The target is a cupin domain-containing protein from Haloarculaceae.

Target sequence: MKQCPYPDCAWQAIAPSTEGARQAYMTHVVDEHLLATDAISVDPFEAPPGHTSDPRSHDTAQVVIVFEGELVLHTEDASVELSTSDSMRIDAGESHYSENPGDRPCVGLRVSTPGPEFSGGIPG

Starting minibinder: SRVFRGMSPEQRELMREFLEDMREFRREAREEYGVDIDDEEVRREVRAKYREVLYRYVEFIIELVEMLNQ

Here is the predicted structure of the unmutated complex.
């Protein structure tokens, strides 16, 4: 049995098979949470070599995922180096900025709320 | 912990495919529709294409939702 991952949702998958329950769960999450509420934005980014962003904070949490290259995320508590395939959650309200100190582009994905944006949002 | 180190070869291939599909979706949206979301028919078509991408990668997206909610 699969419970909806959204905290205020009591929906559970009920199906005759494990695969049927998984498919119902995935359909529920997409249709009722991602599309109906525009609750998540998934934004590819490319940070050029030497990039440094301004300090920023956001009302909602974000996850930064590095696919190629490296990125340093600076928060008030720490400076975190993210290598290829690493990711980090930045909490809502948390002041941060990003830096690509390398000589190659950093390619990755930024996941945030609210819903879809049609821009290449570099973290920061 | 809010830092996650590494991903499996399977996760990495899935992410590569997702990034390519998202880039293509955004390219098509800009070229075919001009990203004019004030037009309701354009908005519906763009949203339908976005739904198709989300369905292909829903397991990966659920992992991302779980990371956001920790």
């Amino acid at each position: 049995m699969k419970q909806c991952p959204y905290p205020d949702c009591a929906w559970q998958a009920i199906a005759p098979s494990t695969e049927g329950a998984r498919q119902a769960y995935m359909t529920h999450v997409v249709d009722e949470h991602l599309l109906a509420t525009d609750a998540i934005s998934v934004d590819p980014f490319e940070a050029p070599p030497g990039h440094t962003s301004d300090p920023r904070s956001h009302d909602t949490a974000q996850v930064v995922i590095v696919f190629e290259g490296e990125l340093v995320l600076h928060t008030e508590d720490a400076s975190v180096e993210l290598s290829t395939s690493d990711s980090m959650r930045i909490d809502a309200g948390e002041s941060h900025y990003s830096e690509n100190p390398g000589d190659r582009p950093c390619v990755g994905l930024r996941v945030s709320t609210p819903g879809p944006e049609f821009s290449g949002g570099i973290p920061g | 912990s809010r830092v996650f180190r590494g991903m499996s070869p399977e996760q990495r291939e899935l992410m590569r495919e997702f990034l390519e599909d998202m880039r293509e979706f955004r390219r098509e949206a800009r070229e075919e529709y001009g990203v004019d979301i004030d037009d309701e028919e354009v908005r519906r078509e763009v949203r339908a294409k976005y739904r198709e991408v989300l369905y292909r990668y829903v397991e990966f997206i659920i992992e991302l939702v779980e990371m956001l909610n920790q």

All structures and binding effects described here are computed predictions, and none has been measured.

## Mutant 1: M22E

M22E is expected to reduce affinity. The binder's Met22, in its first helix, rests against target Val42, whereas glutamate only grazes Val42 and Pro123. A carboxylate is probably a poor substitute for methionine beside these nonpolar groups. The starting design remains the incumbent.

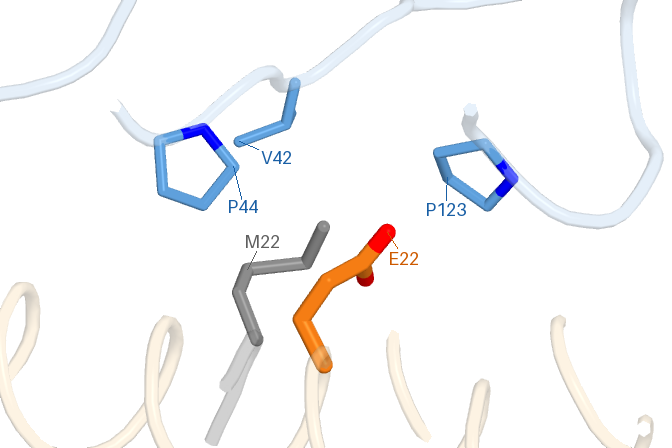
M22E with target Val42, Pro44 and Pro123, showing the old side chain in gray, the new one in orange and target residues in blue. Dashes in these pictures mark polar contacts in a single prediction; the discussion ignores those that don't recur across predictions.

## Mutant 2: M15I and V65Y

Together, M15I and V65Y are predicted to improve binding. In the binder's first helix, Ile15 keeps methionine's contacts with target Phe67 and Leu109 but gives up Ile65. In the third helix, Tyr65 still meets target Tyr6 and trades Pro5 for Ile40.

Binder Ile61 and Leu64 now reach target Val42, while binder Met22 and Arg26 let go of it. The third helix may be better seated, though neither swap can be credited alone. Both carry forward in the new incumbent.

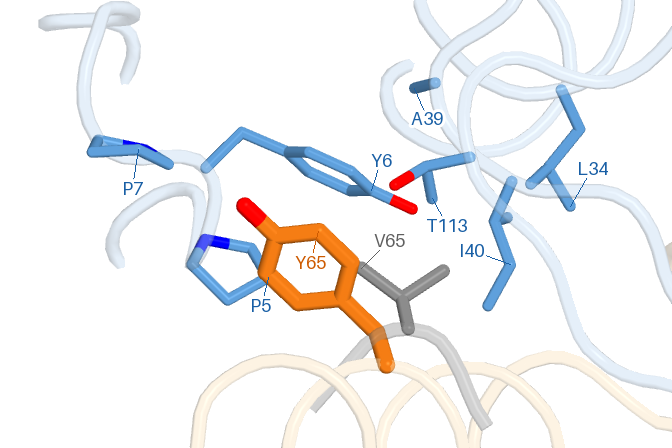
V65Y with target residues including Pro5, Tyr6 and Ile40.

## Mutant 3: F25L

F25L leaves predicted affinity about the same. Neither side chain makes steady contact with the target from this first-helix position, which may be why the smaller one is tolerated. The swap is not kept.

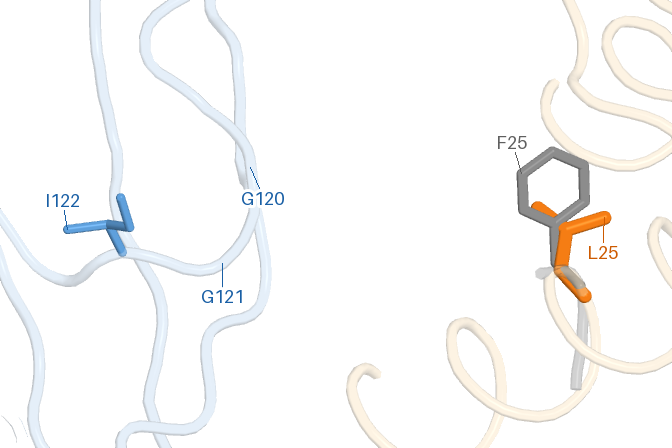
F25L with target Gly120, Gly121 and Ile122.

## Mutant 4: M7L and R43Q

With M7L and R43Q, the modelled interface is about as good as the incumbent's. Leucine in the binder's loop lies against target Ser85 just as methionine does, and position 43 in the second helix has no stable partner either way. A new salt bridge from binder Glu59 to target Lys2 brings no net gain, so the incumbent stays.

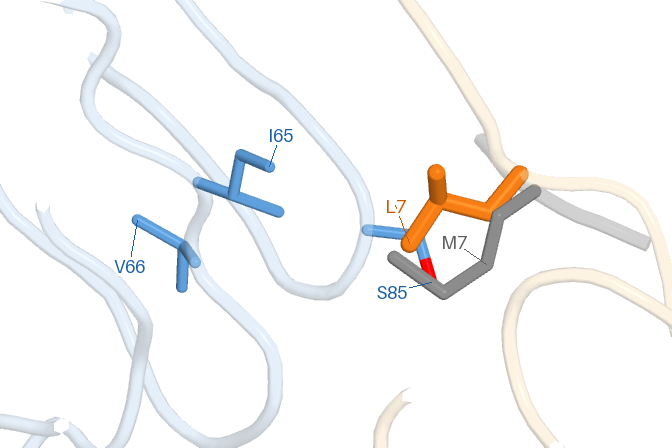
M7L with target Ile65, Val66 and Ser85.

## Mutant 5: R16V and L19F

R16V plus L19F gives much lower predicted affinity. In the binder's first helix, Val16 still touches target Phe67, but Phe19 keeps only Pro44 of leucine's three target partners, losing Phe67 and Leu109. Binder Arg12 also loses its hydrogen bond to target Ser85.

The rigid ring may fit poorly here, or valine may be too short to replace arginine. The pair cannot separate these explanations, and both swaps are dropped.

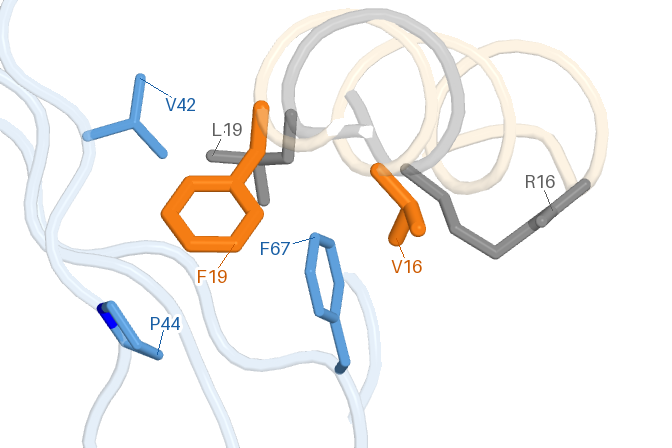
L19F and R16V with target Val42, Pro44 and Phe67, the old binder superimposed on the new pose.

## Mutant 6: R2D and R30K

R2D and R30K are expected to have little effect on affinity. Binder Asp2 loses arginine's packing against target Met88 and Arg89 and its salt bridge to Glu94, but forms a salt bridge with Arg89 and keeps the backbone hydrogen bond to it. One ion pair plausibly replaces the other. Binder position 30 has no steady contact in either form, and neither swap is adopted.

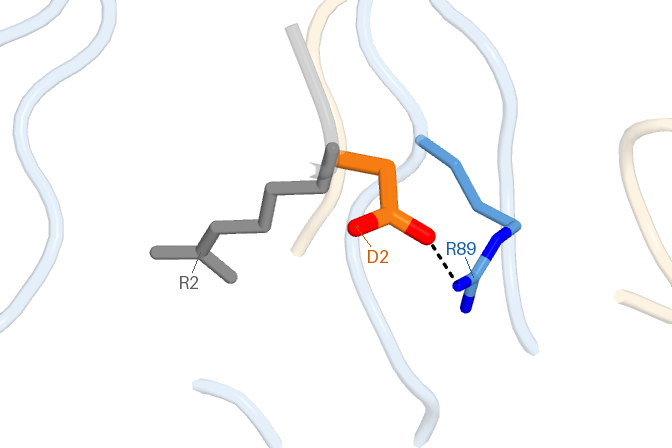
R2D with target Arg89, the old binder superimposed on the new pose.

## Mutant 7: R47T

Predicted binding holds steady with R47T. Arg47, in the binder's second helix, lies against target Leu35 and hydrogen-bonds to its backbone, and threonine does neither. These contacts appear dispensable, but removing them gains nothing, so Arg47 stays.

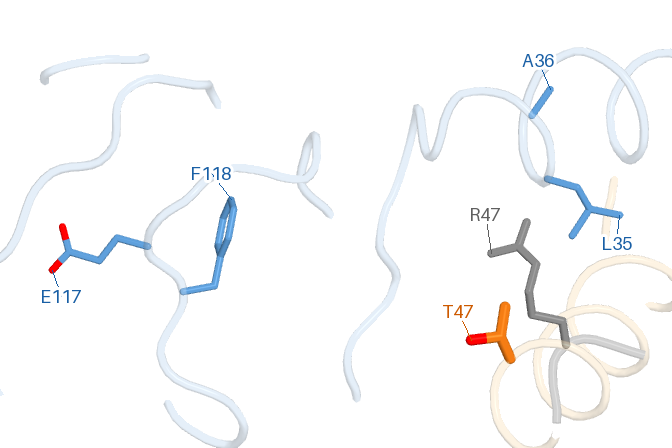
R47T with target Leu35, Ala36, Glu117 and Phe118.

## Mutant 8: R26G and Y55E

Combining R26G and Y55E makes little difference to predicted affinity. Binder Gly26 loses arginine's contacts with target Pro44 and Pro123. In the second helix, binder Tyr55 touches target Met26, Thr27 and Val30 and hydrogen-bonds to Thr27, whereas Glu55 keeps only Val30 and sits near the like charge of target Asp31.

These changes look unfavorable, so the contacts do not explain the neutral result. The incumbent is retained.

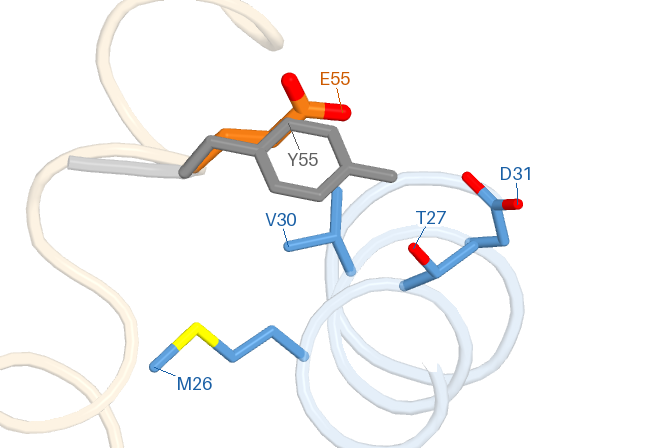
Y55E with target Met26, Thr27, Val30 and Asp31.

## Mutant 9: F25L and L68F

F25L with L68F is predicted neither to improve nor to impair binding. Binder position 25 still has no steady partner. Near the end of the third helix, Phe68 keeps leucine's contacts with target Ala61, Gln62, Val63, Ser112 and Thr113 but loses Ile40 and Val111. This patch seems to accept a ring without rewarding it, and neither swap carries forward.

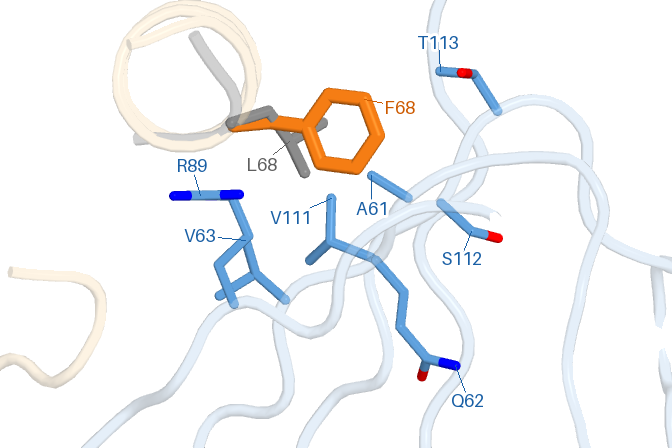
L68F with target residues including Ala61, Gln62, Val63 and Ser112.

## Mutant 10: R23H and L64D

With R23H and L64D, the modelled interface deteriorates sharply. Binder His23 loses only a glancing contact with target Val107. In the third helix, binder Leu64 sits against target Val42 and Val111, while Asp64 merely brushes Val63, Ile65 and Val111.

Placing a charge on this hydrophobic strand surface costs it water without offering a partner. That makes L64D the likelier cause, although it is not tested alone. Both swaps are discarded.

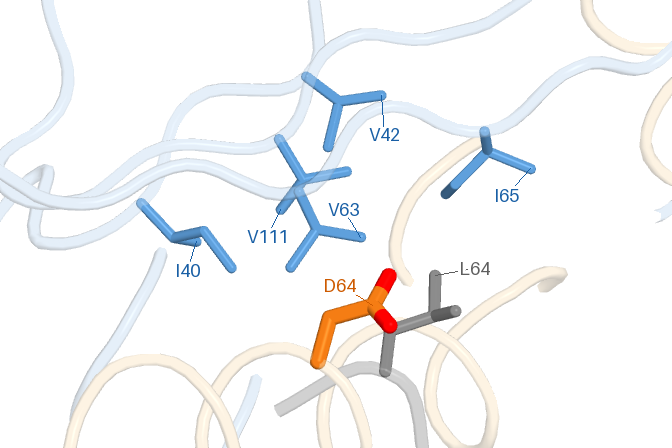
L64D with target Ile40, Val42, Val63, Ile65 and Val111.

## Mutant 11: I15D and R30N

I15D and R30N are expected to reduce affinity greatly. No reliable binding pose emerges, so the new contacts cannot be read. In the incumbent, Ile15 lies against target Phe67 and Leu109, while Arg30 has no steady partner. Aspartate on that nonpolar patch is the more plausible culprit, and the pair is dropped.

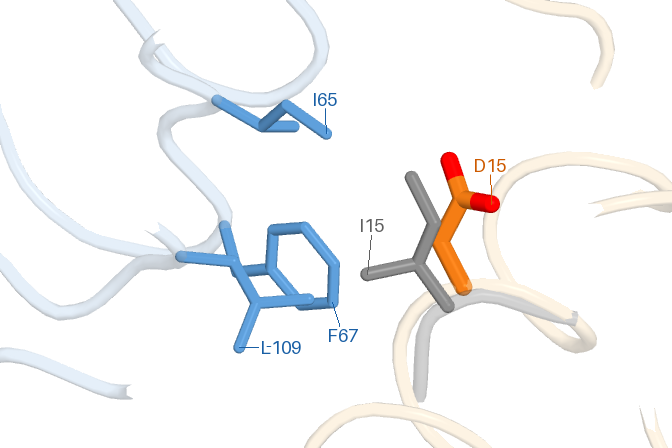
I15D with target Ile65, Phe67 and Leu109.

## Mutant 12: L68M

After L68M, predicted affinity is essentially unchanged. The binder's methionine covers most of leucine's site, including target Val63 and Val111, but misses Ile40 and Thr113. As with phenylalanine, nonpolar bulk seems sufficient without an exact match in shape. The incumbent keeps Leu68.

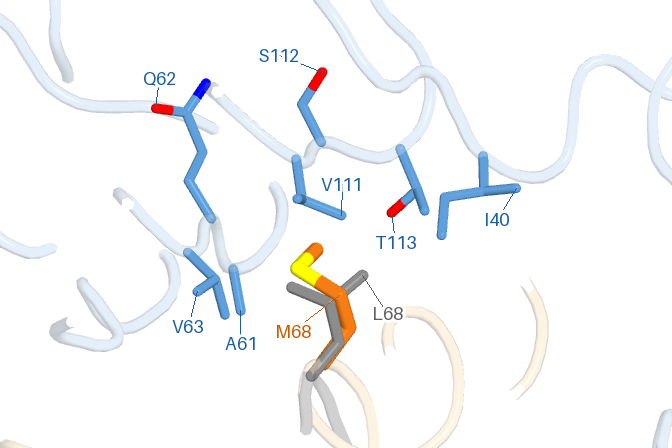
L68M with target residues including Ile40, Val63, Val111 and Thr113.

## Mutant 13: R30E

R30E has no appreciable effect on modelled binding. Neither residue engages the target steadily from this spot in the first helix, so reversing the charge probably disturbs little. Arg30 is retained.

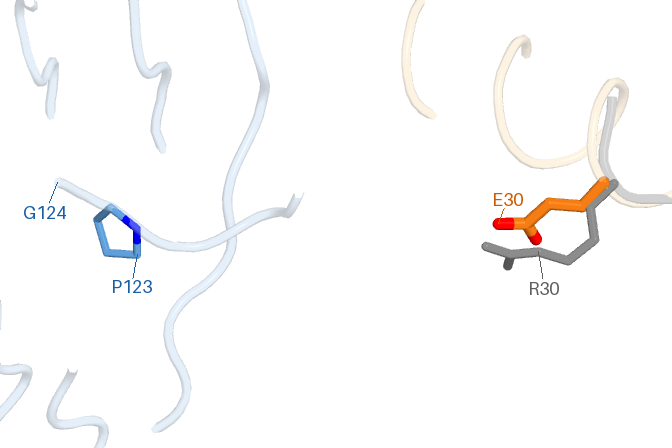
R30E with target Pro123 and Gly124.

## Mutant 14: R12N and F60I

R12N and F60I are predicted to impair binding severely. Binder Arg12 lies against target Phe67 and hydrogen-bonds to both its backbone and Ser85, while the shorter asparagine keeps only the Ser85 bond. In the third helix, binder Ile60 loses phenylalanine's contact with target Leu109.

Both swaps withdraw from the same patch, and either could account for the drop. Neither is kept.

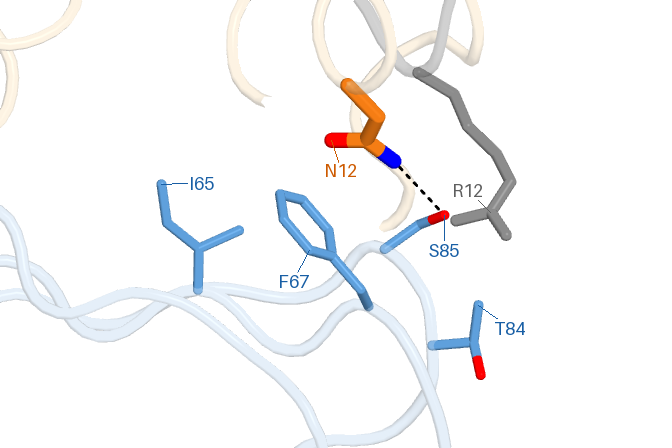
R12N with target Ile65, Phe67, Thr84 and Ser85.

## Mutant 15: R16L

With R16L alone, predicted affinity is far lower. Binder Arg16 rests on target Phe67, which leucine hardly reaches. Binder Ile15 and Phe60 also lose target Leu109, and binder Ile61 loses target Val42.

Arginine's length and flat, charged tip may suit the aromatic ring better than a short aliphatic group does. This suggests that R16V could have contributed to the drop in mutant 5. The incumbent stands.

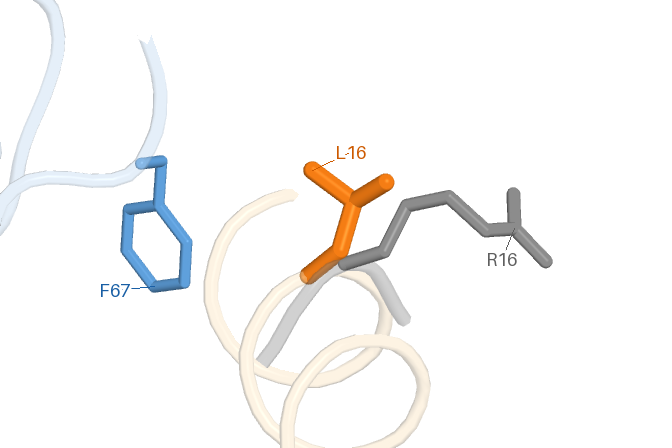
R16L with target Phe67.

## Mutant 16: R2K and R12V

Under R2K and R12V, the modelled interface deteriorates badly. Binder Lys2 keeps only the backbone hydrogen bond to target Arg89, losing arginine's packing and the salt bridge to Glu94. Binder Val12 skims target Phe67 and Ser85, and its side chain cannot hydrogen-bond to either.

Since position 2 tolerates aspartate and both mutants lacking Arg12 fare poorly, R12V is the stronger suspect, though it is not isolated. Both swaps are rejected.

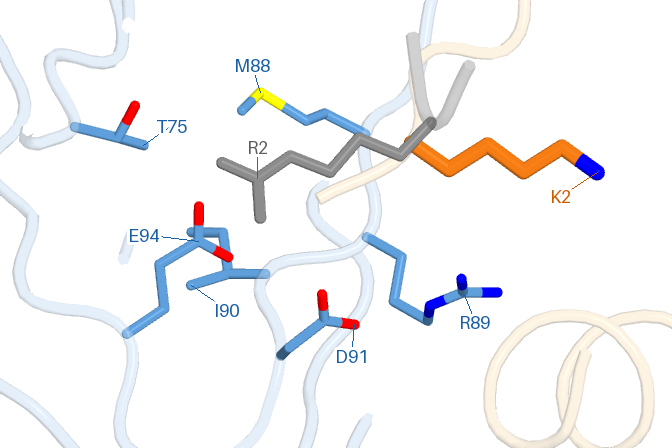
R2K with target residues including Met88, Arg89, Asp91 and Glu94.

## Mutant 17: F18Q and F25L

F18Q with F25L is expected to reduce affinity drastically, and the binder has no dependable pose. F25L is neutral alone, which points to F18Q. The incumbent's Phe18 covers target Val42 and Leu109, and a polar amide probably cannot replace a ring on that greasy surface. The pair is dropped.

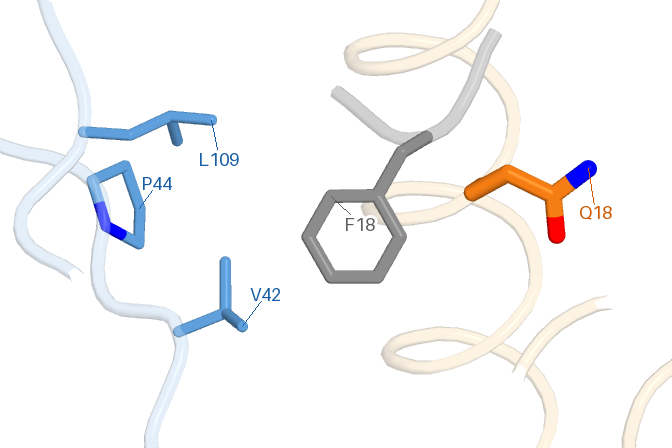
F18Q with target Val42, Pro44 and Leu109.

## Mutant 18: Y55R

Y55R is expected to enhance affinity greatly. Binder Arg55 gives up tyrosine's contacts with target Met26, Thr27 and Val30 to form a salt bridge with Asp31. Binder Arg51 releases that aspartate and hydrogen-bonds to the backbone of target Leu35. Binder Arg26 and Tyr50 gain hydrogen bonds to the target backbone at Pro44 and Val42, respectively.

Charge pairing probably helps, but glutamate here is tolerated alongside R26G, so the wider rearrangement may matter too. This mutant becomes the incumbent.

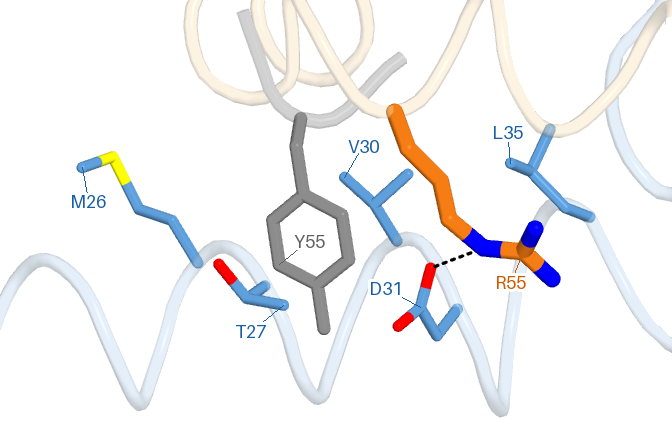
Y55R with target Met26, Thr27, Val30, Asp31 and Leu35.

## What the predictions favor

The best design carries M15I, V65Y and Y55R. Its interface is modelled with confidence, and its predicted binding is far better than that of the starting design.

Final sequence: SRVFRGMSPEQRELIREFLEDMREFRREAREEYGVDIDDEEVRREVRAKYREVLRRYVEFIIELYEMLNQ

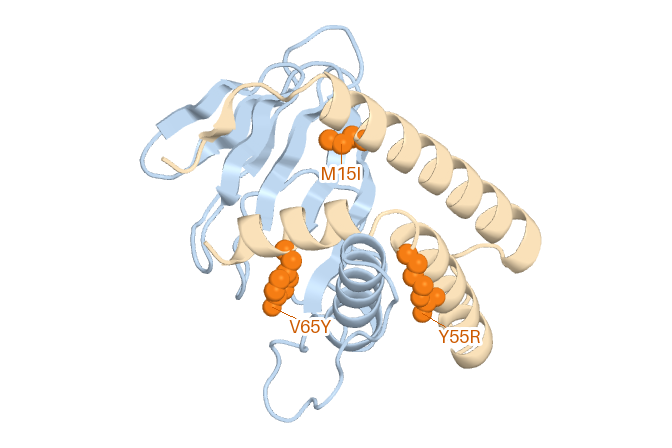
The final complex, with the target in pale blue, the binder in pale orange and side chains that differ from the start as orange spheres.

The predictions favor nonpolar cover over target Val42, Phe67, Leu109 and Val111, supplied by binder Ile15, Phe18, Leu19, Phe60 and Leu64. They also favor arginine at binder positions 12 and 16 beside target Phe67, and at 55 opposite target Asp31. Binder Tyr65, adopted together with Ile15, ends up against target Leu34, Ala39 and Ile40. Binder residues 2, 4 and 6 add backbone hydrogen bonds to target Arg89, Ser87 and Ser85.

Binder position 68 accepts leucine, methionine or phenylalanine, and positions 7, 25, 30, 43 and 47 appear permissive. The changes to avoid, on these predictions, are acidic or polar side chains at binder positions 15, 18, 22 and 64, and shorter replacements for its Arg12 and Arg16, with the caveat that the evidence at 12, 15, 18 and 64 comes from paired swaps.